The binder covers a mostly helical surface of the target, a gammaproteobacterial homolog of the co-chaperone HscB, where nonpolar side chains lie among charged ones. The binder is a 69-residue miniprotein with two helices and a C-terminal loop. All structures and effects described here come from computation and, though plausible, have not been checked by experiment.

Target: MDFTQNYFDLLKVSQGFFIDKGVLSANYRDLQKTFHPDKSANKPASEQRTAVQFAGYINTAYETLLSPVERATYLLLLAGEVIDDQSTTVNDGQFLFLQMEWRESLAEIKSDRDADSAEELLEALLVTVKQAFAELEVAFSQQYVDKEFLEAKNTIAKMQFVVKMLKEIDSAEAALFD

Starting binder: PSKAALSALRKPFKFALFLLEDVEKNGGDDEIVEFLQSLMQKFFNVYMFYKLNDDDDDDGDEALLRALQ

Predicted structure:
């Protein structure tokens, strides 16, 4: 049980932002079978504790690589970068204004008394916001490869705002079915 | 703040953004750029605080007022 491997090495996927999620999931399942804590049930208590810790390590690695935002953050950590309060501040006025405009659009949809119209407009907004997230993913990947780490940190901060917007849309859509 | 007042925060934000872009286009003073960026960030933070007050309680306005003291 090697706790010093980075998550990409542990899960046997190439280090980078865009990864094969099918391979990630398959390798995760194989690791779970091999290192399940039940495989150590007849071992001394110290070995049982180590097995539980390693199973947790595998799970943390999988969850980190599965999330685009956490994967991006982890890539910068491996490059020796630190994500702090300054790097989580978005200094892009056009992007910040877009965040306000999206929420005004959502508020208008929530005020719509026609549920069918509201559902259609929510889907259109969702497509728009998902496209913006995809563009940030491409930008991060290029910035990471080019070692533009200040820009990459700013892109992660933007991704976090877009994830928040996606959650707001999801909550609004759920409210329509109540 | 009312929904109309909160939506109105977009106007001063957009004006600050226009000024920032004009200053940057004309080889602007770094201190003016930093001031405008800080001002936009403050307007944005107030806007987002009130728009996203969904997690819990009715005390969000009081907490914001205390933070502004």

Substitutions always refer to the binder, and each candidate is built on and compared with the running best, initially the starting design.

The first candidate, F44->V, is predicted to weaken binding greatly. Binder F44, on the second helix, lies against target L96, Q99, M100 and F161. With valine, the complex cannot be modelled reliably. Its short side chain probably cannot fill the space the ring occupies.

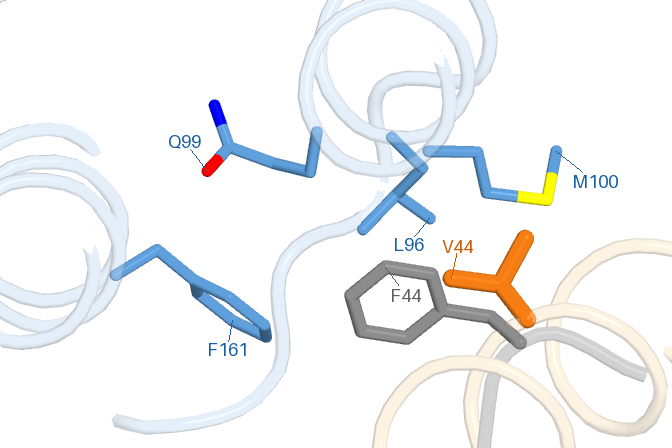
F44->V, with the old side chain in gray, the new one in orange and target L96, Q99, M100 and F161 in blue. Throughout, dashed lines are the polar contacts of just the one model drawn; the description keeps to bonds found in a majority of the models.

With Y47->F, predicted binding is weaker. This second-helix tyrosine hydrogen bonds to target E104 and the backbone of target M100. Phenylalanine still touches target M100 and R103 but lacks the hydroxyl for those bonds. Binder S7 and K51 also lose their polar links to target E104, which may add to the cost.

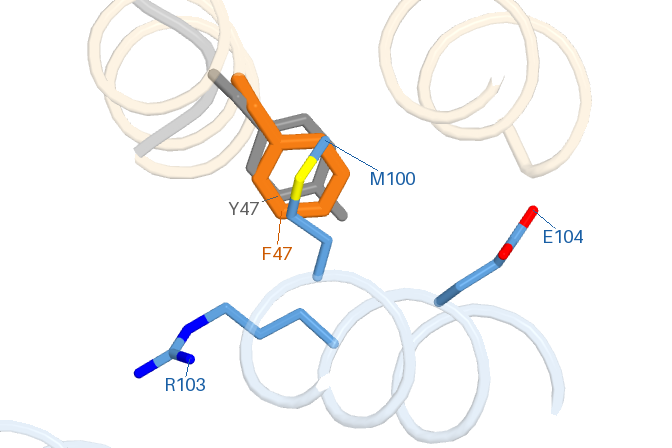
Y47->F beside target M100, R103 and E104.

L65->P is predicted to improve binding. The loop leucine has no lasting contact with the target, whereas proline settles against target V163, L166 and K167, and binder L64 now reaches target L66 and S67. Proline restricts the backbone, so it may hold the loop in a shape that fits this surface. This candidate becomes the running best.

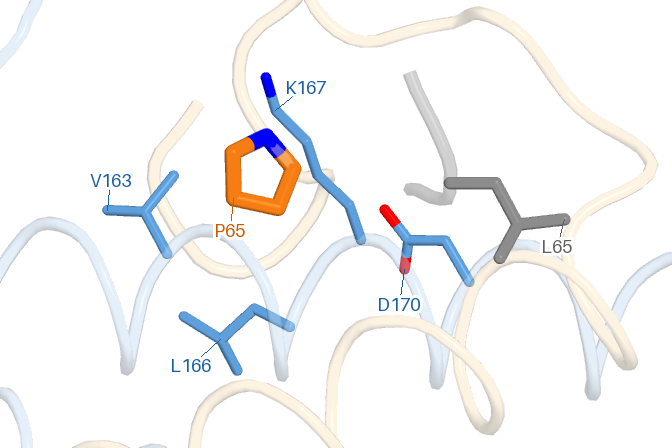
L65->P near target V163, L166, K167 and D170, with the old binder superimposed on the new pose.

R10->K + F13->H + Y47->F + D61->E is predicted to bind much worse. On the first helix, histidine 13 hydrogen bonds to the backbone of target G93 but gives up target L96, and lysine 10 leaves target M100. Position 47 again loses its hydrogen bonds, while 61 keeps its backbone bond to target K167. Poorer coverage of the nonpolar patch is plausible, but no single substitution can be blamed.

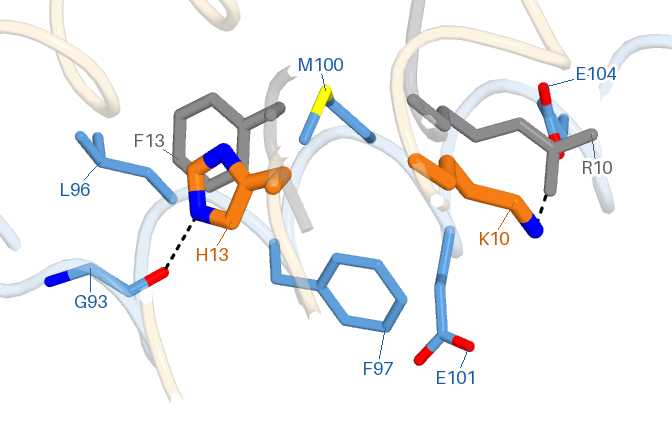
F13->H and R10->K with target G93, L96, F97, M100, E101 and E104.

For F13->I + L17->F + Y47->F + L68->M, the predicted effect is strongly negative. No dependable complex emerges, so there are no new contacts to inspect. The substitutions disturb both helices and the loop at once, including binder L68, which normally rests against target F133 and L166.

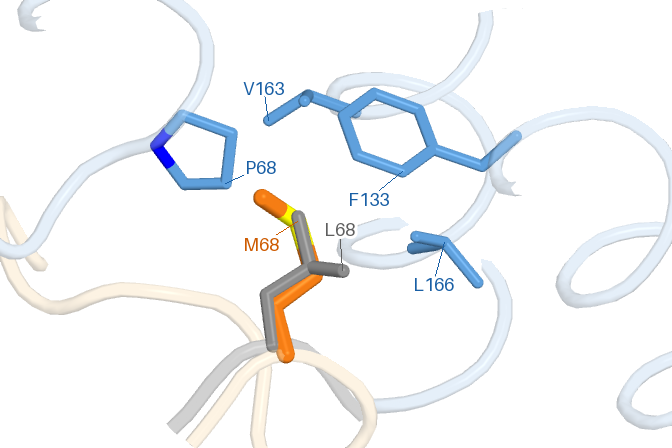
L68->M with target P68, F133, V163 and L166.

F13->M + D61->N + R66->Q + Q69->E is predicted to impair binding. Methionine 13 keeps target L96, F97 and M100 but loses G93. Glutamine 66 retains the backbone hydrogen bond to target D170 but, being neutral, forfeits arginine's salt bridges to target D170 and E173. Either loss could matter, while contacts at 61 and 69 are unchanged.

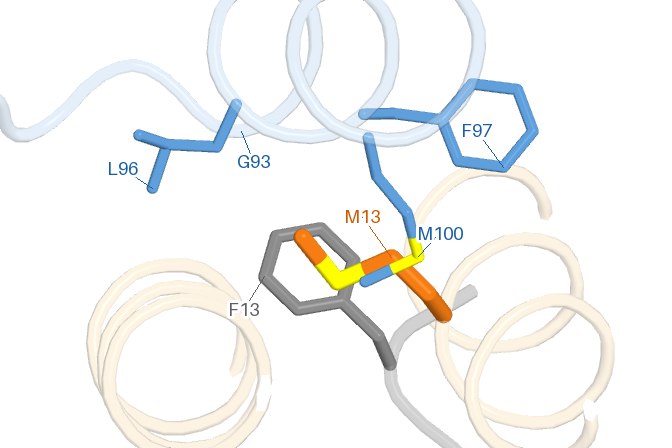
F13->M against target G93, L96, F97 and M100.

Next comes F13->N + L52->F + G60->L + E62->M, and predicted binding is far weaker. Small, polar asparagine 13 reaches neither G93 nor L96 of the target. Phenylalanine 52 sits more closely against target R103, K164 and E168, and leucine 60 meets target K167, but these additions apparently cannot make up for what is lost.

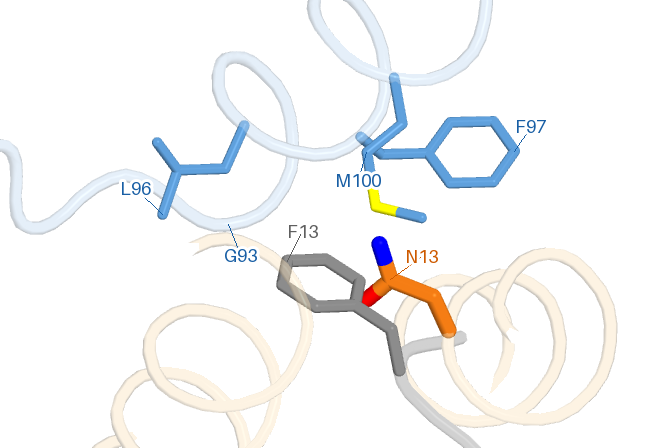
F13->N with target G93, L96, F97 and M100.

Y47->F + K51->Y + L52->Y + A63->R is predicted to strengthen binding. Binder L52 only grazes the target, but tyrosine there hydrogen bonds to target R103 and lies along target K164 and E168. Aromatic rings suit the long aliphatic stems of such charged residues. Tyrosine 51 keeps contact with target R103 but loses the salt bridge to target E104, position 47 loses its hydrogen bonds, and 63 loses a backbone bond to target K167.

The new contacts at 52 are an attractive explanation, although nothing isolates them. Y47->F was unfavorable alone, so it is either offset here or behaves differently among its new neighbors. All four substitutions enter the running best.

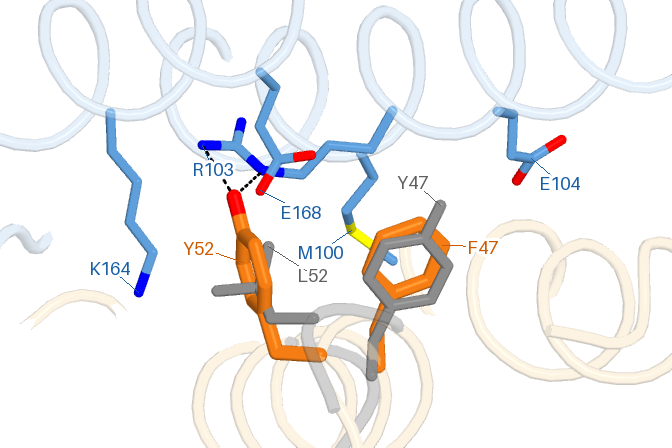
Y47->F and L52->Y with target M100, R103, E104, K164 and E168.

K3->L leaves predicted binding about the same. Near the start of the first helix, lysine touches target E108, and leucine touches both A107 and E108 of the target. A positive charge seems unnecessary here, but the extra contact brings no clear gain, and K3 stays.

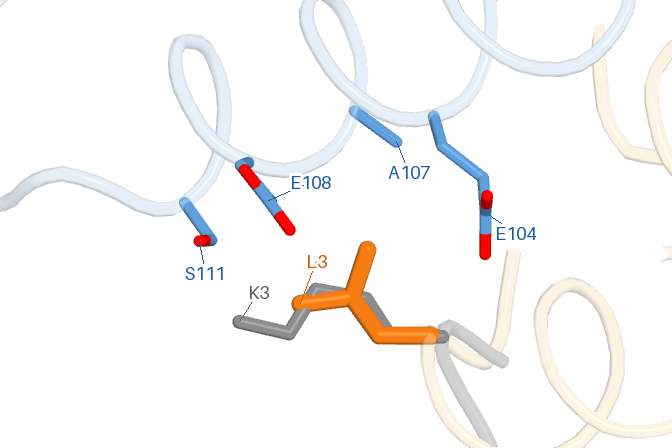
K3->L near target E104, A107, E108 and S111.

The predicted effect of R10->K alone is neutral. Like arginine, lysine lays its stem across target F97 and M100 and forms a salt bridge with target E104. Either long, positive side chain seems adequate, and the running best keeps arginine.

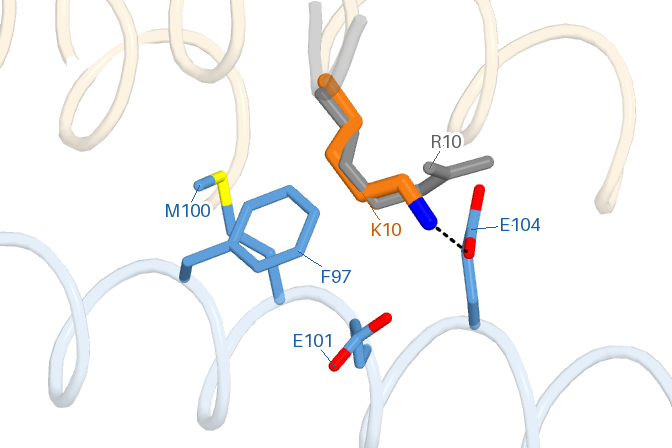
R10->K with target F97, M100, E101 and E104.

R10->K + K14->A + Q41->N + L64->M also makes little difference to predicted binding and is not kept. Lysine 10 adds a salt bridge to target E101, alanine 14 still touches target F97, and methionine 64 still meets target L66 and S67. Position 41 remains peripheral. With contacts so well preserved, these sites appear to allow some variation.

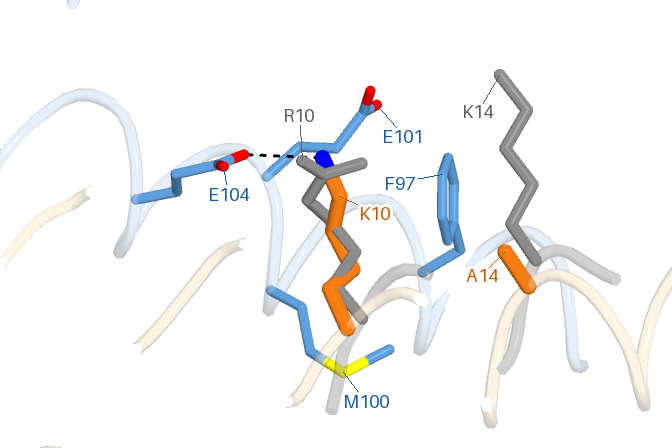
R10->K and K14->A beside target F97, M100, E101 and E104.

With E62->A, predicted binding is essentially unchanged. The loop glutamate only brushes target K167, and alanine makes no persistent contact. Opposite charges need not contribute much merely by being near each other. The running best retains E62.

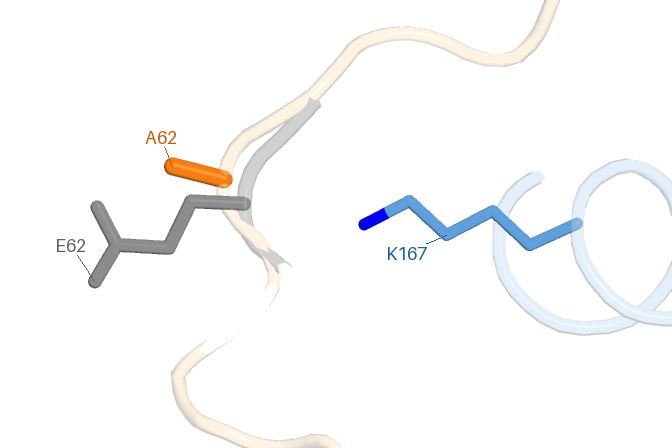
E62->A near target K167.

Q41->F + F44->I + F47->M + M48->Y is predicted to weaken binding severely. No trustworthy arrangement is found for the complex. These substitutions remodel the face of the second helix that covers target L96, M100, R103 and F161. Replacing F44 with a branched aliphatic residue recalls the valine result, though the other changes may contribute.

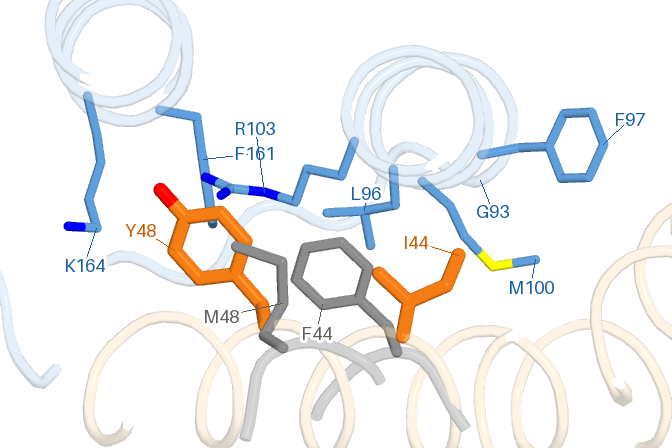
F44->I and M48->Y with target G93, L96, F97, M100, R103, F161 and K164.

F15->D is predicted to bind about as well as the running best and is not adopted. Neither residue at this first-helix position makes sustained contact with the target, which probably explains why so drastic a chemical change matters so little.

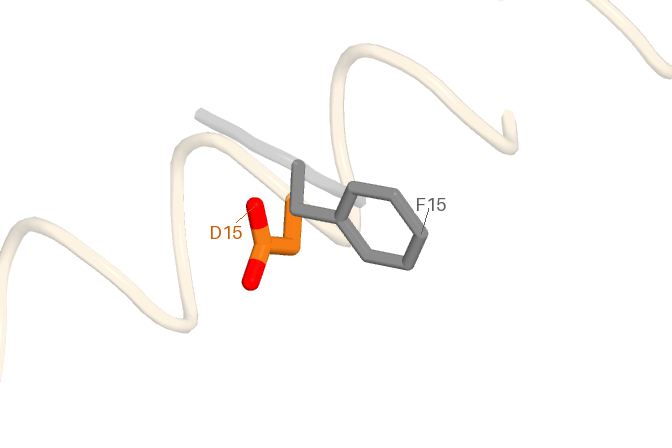
F15->D, with no target residue close enough to be drawn.

For K3->E + R10->K + L17->F + E21->D, the predicted effect is large and negative. Glutamate 3 leaves target E108, perhaps through charge repulsion, and the shorter aspartate 21 loses the hydrogen bond to target Q94. Phenylalanine 17 gains target F97, while lysine 10 loses target F97 and M100. Since R10->K alone is tolerated, the other substitutions may be displacing the first helix.

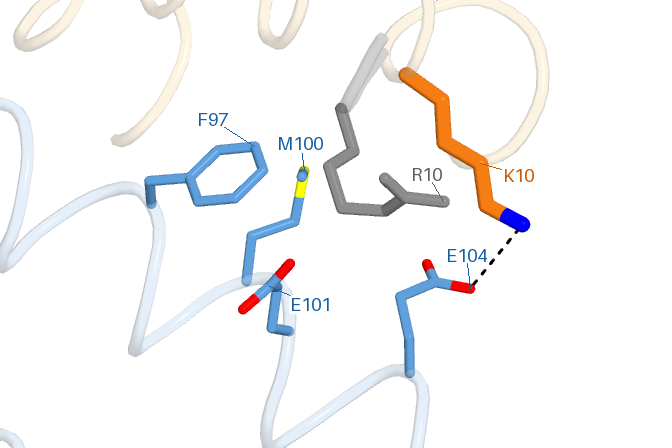
R10->K shown with target F97, M100, E101 and E104.

F13->I + Q41->E + Y51->F + E62->K is predicted to impair binding greatly. Isoleucine 13 loses target G93 and L96, and binder R10 slips away from target F97 and M100. Phenylalanine 51 keeps target R103, while 41 and 62 have little contact to lose. Position 13 is the likeliest cause, suggesting that shape matters there as well as hydrophobicity.

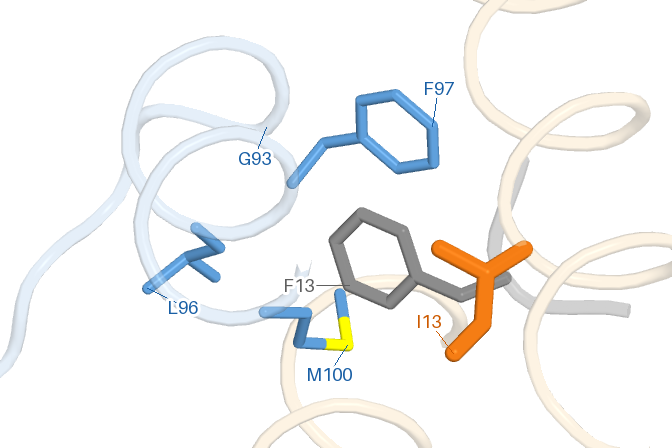
F13->I against target G93, L96, F97 and M100.

The best design overall carries Y47->F + K51->Y + L52->Y + A63->R + L65->P. It is predicted to bind much better than the starting design, and its interface is modelled with confidence.

Final binder: PSKAALSALRKPFKFALFLLEDVEKNGGDDEIVEFLQSLMQKFFNVFMFYYYNDDDDDDGDERLPRALQ

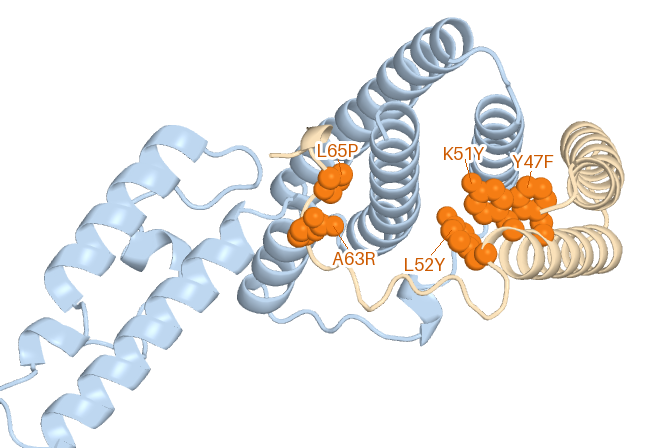
The final complex, with the target in pale blue, the binder in pale orange and side chains that differ from the start as orange spheres.

The predictions favor a binder that covers the target's nonpolar patch of G93, L96, F97, M100 and F161 with phenylalanines at 13 and 44. The evidence is direct for 44. It is circumstantial for 13, where every replacement fares worse but always comes with other substitutions. Beside the patch, binder position 10 suits arginine or lysine, reaching target E104, and binder L17 and E21 meet target Q94.

Farther along, the favored design sets aromatic rings at 47, 51 and 52 around target R103, with the tyrosine at 52 supplying a hydrogen bond. In the loop, the predictions favor proline at 65 against target V163, L166 and K167, accompanied by binder R66 pairing with target D170 and E173 and binder L68 against target F133. Binder positions 14, 15 and 62 appear permissive, and 3 accepts leucine.

The predictions argue against polar or branched replacements at 13, branched ones at 44, and removing the hydroxyl at 47 with no accompanying change. More tentatively, they discourage neutralizing 66, shortening 21, or placing a negative charge at 3 beside target E108.